The surface this nanobody covers is a mostly helical face of a coil-containing protein from an unclassified Caudoviricetes virus. It displays a tryptophan, a tyrosine and an isoleucine among lysines, arginines and an aspartate.

Target sequence: MPSLYELTATKRYLKNAWIVASRINSAEGRKLADDLYKLRQDLDREIEKVQAKVNKRAEKFNPDRHPKTGHYPKFGDGGS

Starting nanobody: EVQLVESGGGLVQAGGSLRLSCVASGITVEDSGLAWYRQPPGNERDWVATILEDLIDYADSVKGRFTVSRDNAKNTLYLQMNSLEPEDTATYYCWDFGSSIWGQGTLVTVSS

A model of the two together, with the target as the first chain:
């Protein structure tokens, strides 16, 4: 699984590629820039998935969370 | 639904200035990749400028004369056009990469 660092770095490189492609004043250049932009948005979804898995691991390491303090742990309720 | 509305076009003398606005709904201008394009009479749409976050880029023909900016509170993208030339005459459009939506356009006519 790629790390959040690697995904975030990839997102930054895609932004730079997208801006350079947007300089290409042709129908092909516009399509390339659109494709790069949409790929960057797809990467946002992957980052969210990885962040959710990191959060589930963190919740797993805090299993005894209840009660006397008024805290309700975020379960392991299936690791949302 | 995404909607982009351009305004601020008009007739202006060469050397003059105009500021175009693109008011957006259905997207957040601060977080969106957006562009200005223009379509001169009888020609294809040409790229003018692109903005995402801290990156802004301009076509060579407008560098130093045109400036893109945002007002995030008004969810509006601007194009400040200075030192206008007759060759800048066109219908100007904003474009949202995320939704692939164009605005309706605003006409700029630069007379000599």
């Amino acid at each position: 699984m790629p790390s959040l660092y690697e995904l975030t770095a990839t997102k930054r490189y895609l932004k730079n590629a997208w801006i350079v492609a947007s300089r290409i004043n042709s129908a092909e250049g516009r399509k390339l820039a659109d494709d790069l932009y949409k790929l960057r948005q797809d990467l946002d979804r992957e980052i969210e998935k990885v962040q959710a898995k990191v959060n589930k691991r963190a919740e797993k390491f805090n299993p005894d969370r209840h009660p006397k303090t008024g805290h309700y742990p975020k379960f392991g309720d299936g690791g949302s | 639904e995404v909607q982009l509305v351009e305004s601020g076009g008009g007739l202006v003398q060469a050397g003059g200035s105009l500021r175009l606005s693109c008011v957006a709904s259905g997207i957040t201008v601060e977080d969106s990749g957006l562009a200005w394009y223009r379509q001169p009479p009888g020609n294809e749409r040409d790229w003018v400028a692109t903005i995402l976050e801290d990156l802004i880029d301009y076509a060579d023909s407008v560098k130093g004369r045109f400036t893109v900016s945002r007002d995030n509170a008004k969810n509006t993208l601007y194009l400040q056009m200075n030192s206008l030339e007759p060759e800048d005459t066109a219908t100007y459009y904003c474009w949202d990469f995320g939704s692939s939506i164009w605005g309706q356009g605003t006409l700029v006519t630069v007379s000599s």

Every structure and binding outcome here is computed, and none has been measured. Residues are numbered sequentially along each chain, not by an antibody scheme. Swaps are always in the binder, and the residues they contact belong to the target. Each mutant is built on the running best and compared with it.

Q: Asp57 in CDR2 rests on Ile19 and forms a salt bridge with Arg23. In CDR3, Gly98 grazes Tyr37 and Gln41, and Ser100 hydrogen-bonds to Lys38. Is combining D57H, G98A and S100D bad news for binding?

A: Yes, predicted binding drops, so the starting design stays. The mutant has no reliable placement on the target, and the blame cannot be divided among the swaps.

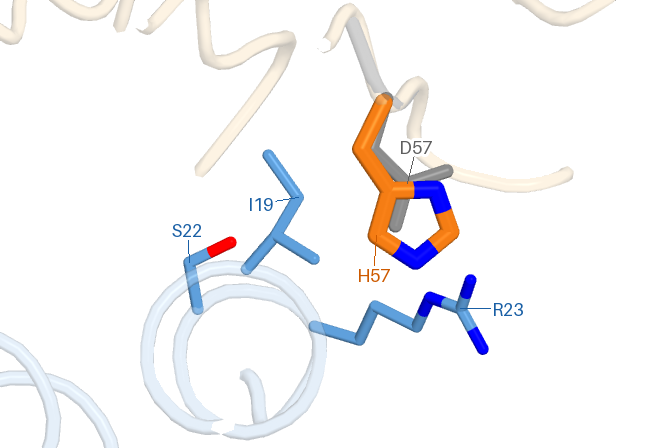
D57H, overlaid on the earlier pose near Ile19, Ser22 and Arg23, with the old side chain gray, the new one orange and the target blue. Throughout, dashed lines are the polar contacts of just the one model drawn; the text follows the consensus of the predictions, so the two can differ.

Q: Gly33 in CDR1 makes a backbone hydrogen bond to Tyr37. Thr50 in CDR2 touches Trp18 and Ile19 and hydrogen-bonds to Ser22, while Phe97 in CDR3 lies against Trp18, Ala33, Asp34 and Tyr37. Would I regret ordering G33Q, T50I and F97W together?

A: Probably, as modelled binding gets worse and no clear pose emerges. Every swap adds bulk, which may crowd the interface.

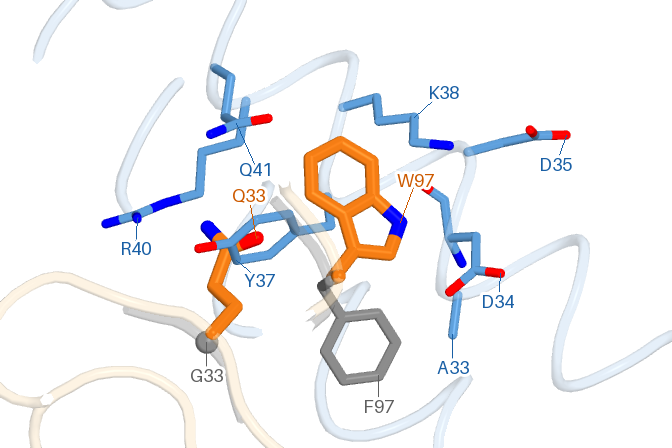
F97W and G33Q, overlaid on the earlier pose near target Ala33, Asp34 and Tyr37.

Q: Glu53 in CDR2 forms salt bridges with Lys15 and Arg40. Does E53R make the binder stick better?

A: No, predicted binding is worse, and the pose becomes uncertain. This lone swap puts a positive charge beside positive partners, probably turning attraction into repulsion.

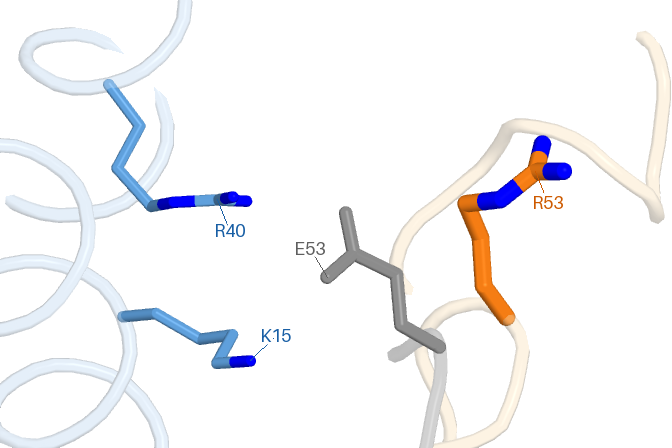
E53R with target Lys15 and Arg40.

Q: Leu55 in CDR2 leans on Lys15 and Ile19, Asp57 pairs with Arg23, and Phe97 sits by Trp18 and Tyr37. Do L55Y, D57G and F97Y strengthen or weaken the complex?

A: They strengthen it in the prediction, and this mutant becomes the running best. Tyr55 rests on Ile19, Tyr97 meets Trp18, Ala33 and Tyr37, and Gly57 only skims Arg23. The salt bridge there is gone, as is binder Thr50's hold on Ile19 and Ser22, so the contacts do not explain the gain.

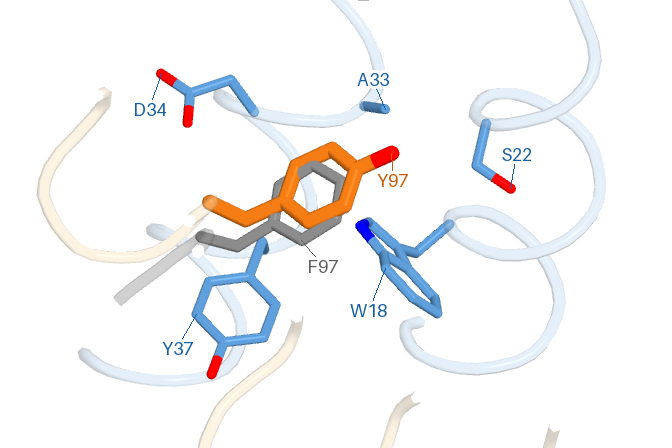
F97Y with target Trp18, Ala33, Asp34 and Tyr37.

Q: Asp54 in CDR2 forms a salt bridge with Lys15, Gly57 skims Arg23, and Tyr97 meets Trp18, Ala33 and Tyr37. How do D54W, G57L and Y97F alter the interaction?

A: The computed interaction is greatly diminished, with no dependable pose. Tryptophan cannot replace a salt bridge, which is a plausible cause, though the other swaps may contribute.

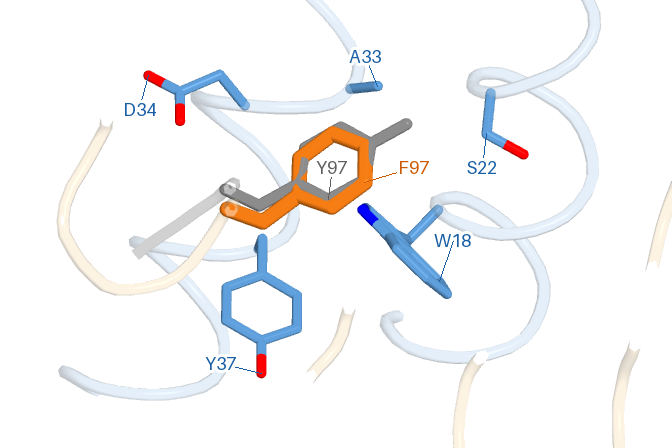
Y97F with target Trp18, Ala33, Asp34 and Tyr37.

Q: Leu52 in CDR2 nestles against Lys15, Trp18 and Tyr37. Tyr97 shares those rings, and Gly98 brushes Tyr37, Lys38 and Gln41. Is the set L52D, Y97Q and G98E bad news?

A: Yes, predicted binding falls sharply, and the binder finds no convincing position. Polar and charged side chains are probably poor replacements for the greasy ones covering the target's rings.

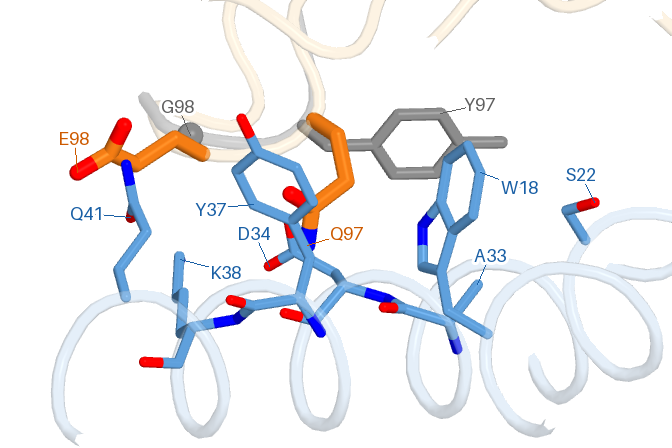
Y97Q and G98E, overlaid on the earlier pose near target Trp18, Tyr37 and Lys38.

Q: Tyr58 in CDR2 only just reaches Arg23. Is Y58E something I'd regret ordering?

A: Not really, since predicted binding is about the same, and the running best stays. Glu58 is just as marginal a neighbor of Arg23. An opposite charge seems to offer little without a close approach.

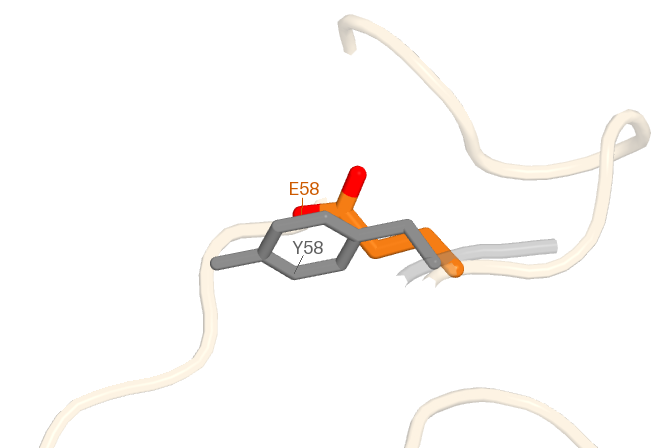
Y58E, with no target residue close enough to draw.

Q: Ser32 in CDR1 grazes Tyr37, Leu52 contacts Lys15, Trp18 and Tyr37, and Tyr55 covers Ile19. Do S32V, L52E and Y55S help the binder stick?

A: No, modelled binding gets worse and the placement is unreliable. An acid against the rings and a small serine beside Ile19 could both cost hydrophobic contact.

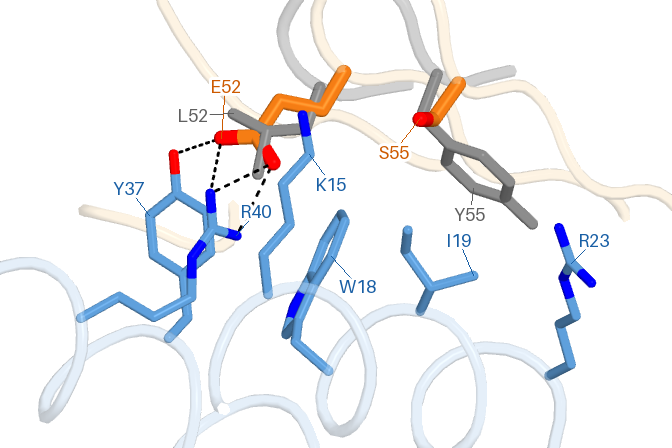
L52E and Y55S with target Lys15, Trp18, Ile19 and Tyr37.

Q: Gly33 has no side chain and bonds to Tyr37 through its backbone. Does G33A strengthen or weaken the complex?

A: It strengthens the predicted complex and is carried forward. The new methyl group tucks against Trp18 and Tyr37, probably filling a small gap that may not have held the earlier glutamine. The backbone bond to Tyr37 now comes from binder Asp31, binder Gly98 gains one to Asp34, and binder Ser100 lets go of Lys38.

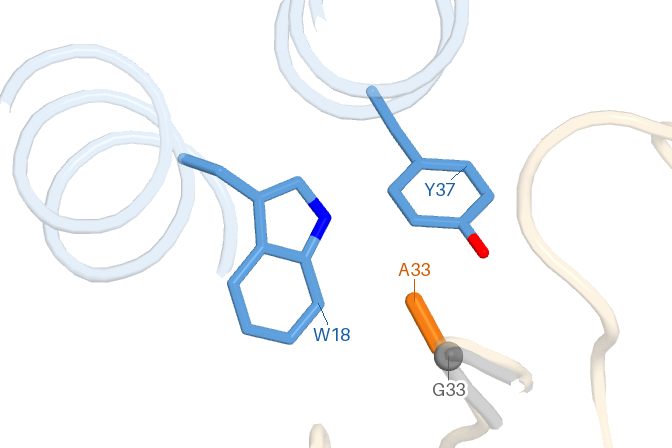
G33A with target Trp18 and Tyr37.

Q: Tyr55 now touches Trp18 and Ile19, Gly57 skims Arg23, and Ser100 hydrogen-bonds to Asp34. How do Y55F, G57V and S100G change the interaction?

A: It is much diminished in the model, leaving no trustworthy pose. The mutant removes hydroxyls and puts a branched side chain where glycine allowed flexibility, and any of these could matter.

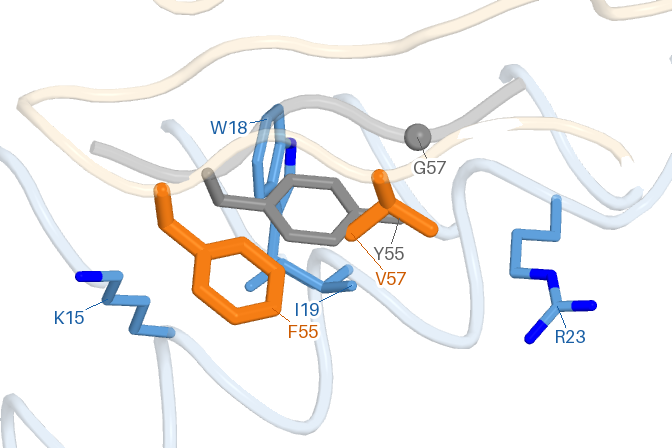
Y55F and G57V with target Trp18, Ile19 and Arg23.

Q: Leu52 rests on Trp18 and Tyr37, Glu53 pairs with Lys15 and Arg40, and Tyr97 spans Trp18, Ala33, Asp34 and Tyr37. Are L52E, E53K and Y97V bad news together?

A: Yes, expected binding is far worse and the pose is unresolved. Lysine repeats the charge reversal of E53R, while the other swaps likely strip cover from the target's rings.

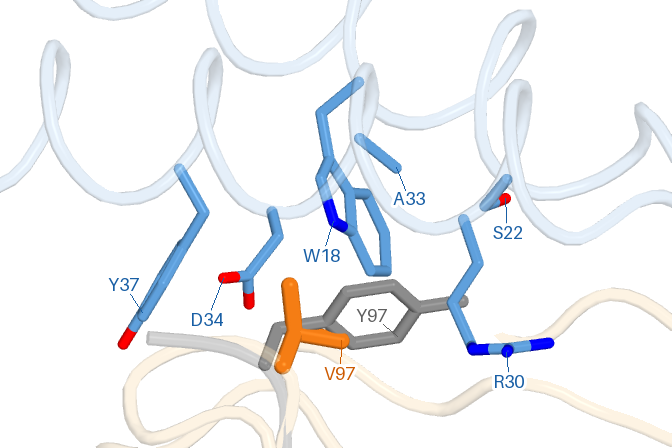
Y97V, overlaid on the earlier pose near target Trp18, Ala33, Asp34 and Tyr37.

Q: Asp31 in CDR1 hydrogen-bonds to Tyr37 through its backbone. Would I regret ordering D31K?

A: No, predicted binding improves, making this the running best. Lys31 keeps the backbone bond, binder Trp95 settles against Asp34, and binder Ser100 regains Lys38. The lysine forms no salt bridge, so its effect may be indirect.

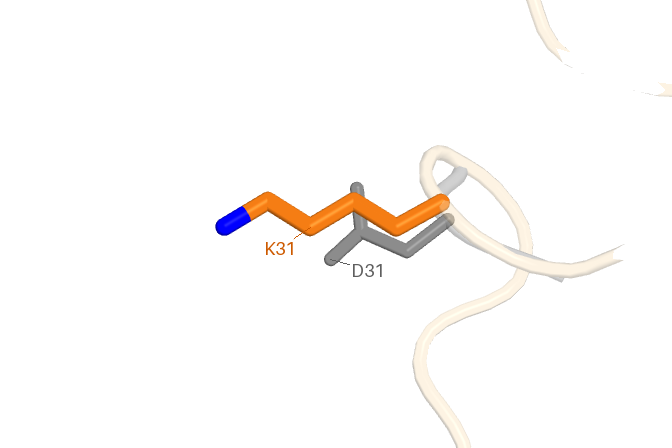
D31K, with no target residue near enough to show.

Q: Leu52 lies on Trp18 and Tyr37, Gly57 skims Arg23, and Asp96 in CDR3 hardly reaches Asp34. Do L52F, G57N and D96S make the binder stick better?

A: Yes, computed binding improves, and all three are kept. Phe52 reaches Lys15 and Arg40 as well as both rings, while Asn57 and Ser96 remain peripheral. The backbone bond to Tyr37 passes from binder Lys31 to binder Ala33, and binder Trp47 and Thr50 slip off Arg23 and Ser22, respectively. The broader ring may help, as may removing an acid near Asp34, but neither is tested alone.

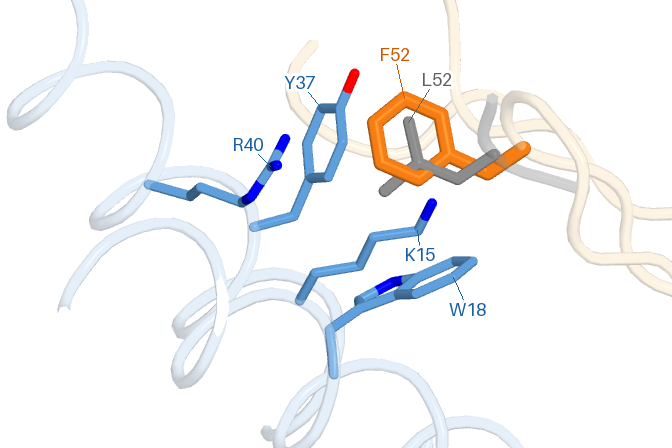
L52F with target Lys15, Trp18, Tyr37 and Arg40.

Q: Lys31 now just brushes Tyr37, binder Ala33 fits against Trp18 and Tyr37, and Tyr97 spans Trp18, Ala33, Asp34 and Tyr37 on the target. Do K31N, A33G and Y97M strengthen or weaken the complex?

A: They weaken the predicted complex greatly, and no firm pose remains. Giving up both the helpful methyl and an aromatic ring probably loosens the central packing.

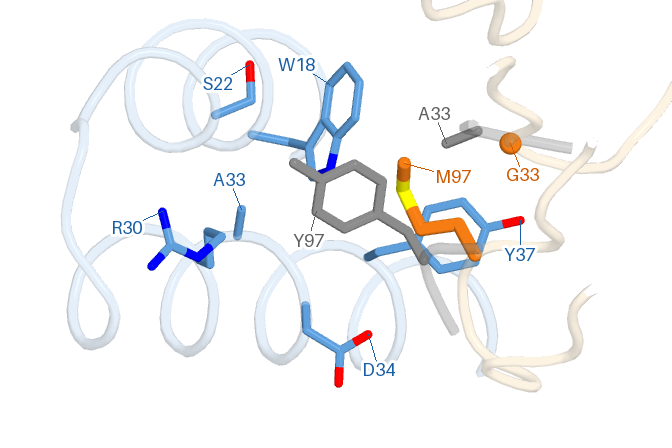
Y97M and A33G with target Trp18, Asp34 and Tyr37.

Q: Phe52 contacts Lys15, Trp18, Tyr37 and Arg40. How does F52Y alter the interaction?

A: The modelled interaction is diminished, so Phe52 stays. Tyr52 keeps both rings and hydrogen-bonds to Arg40, and binder Glu53 gains a salt bridge there. However, Tyr52 leaves Lys15, binder Ala33 and Trp47 lose their backbone bonds to Tyr37 and Asn25, and binder Trp95 leaves Asp34. Accommodating the hydroxyl may shift the whole binder, costing more than it earns.

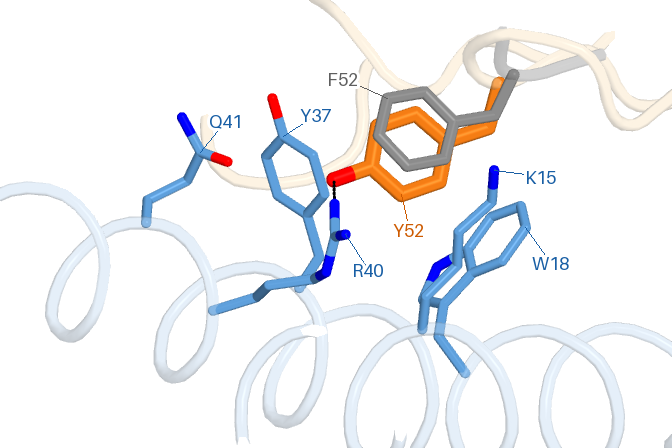
F52Y with target Lys15, Trp18, Tyr37 and Arg40.

Q: Thr50 touches Trp18, Asn57 grazes Arg23, and Gly98 makes a backbone hydrogen bond to Asp34. Is combining T50H, N57D and G98K bad news?

A: Yes, predicted binding is far worse, without a credible pose. The starting design accommodated Asp57, so crowding from histidine or lysine seems the likelier cause.

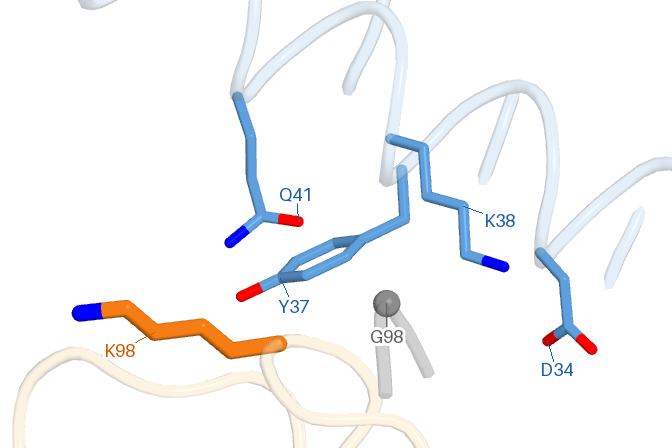
G98K with target Asp34, Tyr37, Lys38 and Gln41.

Q: Binder Ala33 and Tyr97 both press on Trp18 and Tyr37, and Tyr55 covers Trp18 and Ile19. Would I regret ordering A33G, Y55L and Y97F?

A: Probably, because computed binding gets much worse. Phe97 keeps the tyrosine's contacts, but Gly33 retains only its backbone bond and Leu55 touches only Ile19. Binder Phe52 loses Arg40 and binder Asp54 its salt bridge to Lys15, although binder Trp47 regains Arg23. Thinner packing around Trp18 is a likely contributor.

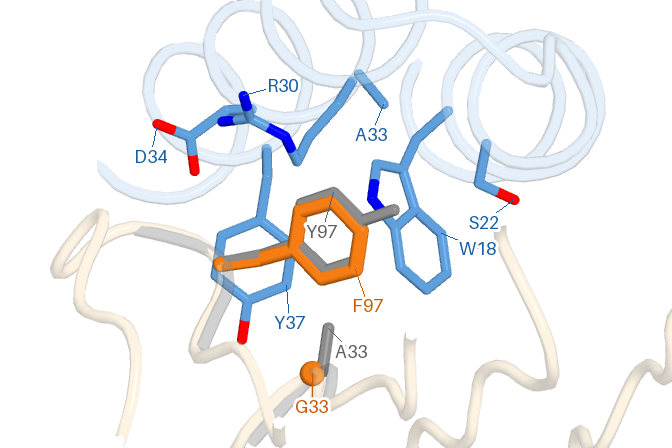
Y97F and A33G with target Trp18, Ala33, Asp34 and Tyr37.

The best design overall carries D31K, G33A, L52F, L55Y, D57N, D96S and F97Y. It is predicted to bind far better than the start, with a confidently modelled interface.

Final nanobody: EVQLVESGGGLVQAGGSLRLSCVASGITVEKSALAWYRQPPGNERDWVATIFEDYINYADSVKGRFTVSRDNAKNTLYLQMNSLEPEDTATYYCWSYGSSIWGQGTLVTVSS

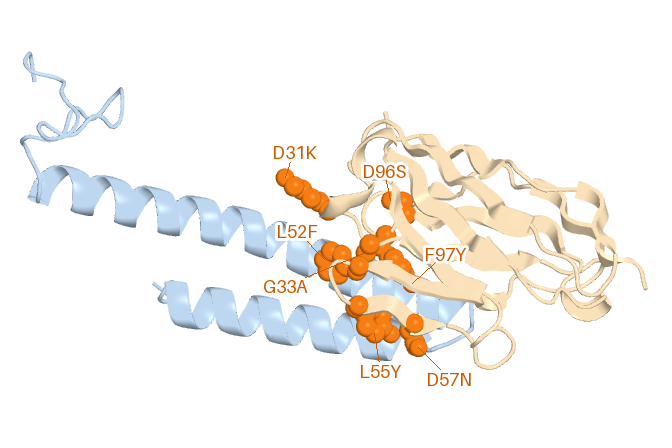
The final complex, with the target pale blue, the binder pale orange and side chains that differ from the start as orange spheres.

What the predictions favor on this target is close packing around its Trp18 and Tyr37. The binder supplies a small alanine at 33, phenylalanine at 52 and tyrosine at 97, with Tyr55 extending the cover to target Ile19. Of these, only alanine's advantage over glycine and phenylalanine's over tyrosine at 52 are shown by single swaps.

Around that core, the predictions favor acids at binder positions 53 and 54, facing target Lys15, and lysine over aspartate at binder position 31. Binder Gly98 and Ser100 hydrogen-bond to target Asp34, with the serine also reaching Lys38. Binder Tyr37, Trp95 and Trp102 rest on target Arg30, though they were never varied. A salt bridge to target Arg23 appears dispensable.

The clearest things to avoid in the binder are a positive charge at 53 and an added hydroxyl at 52. Mutants with several swaps also argue, less firmly, against acids at 52, non-aromatic residues at 97 and extra bulk at 50 or 98.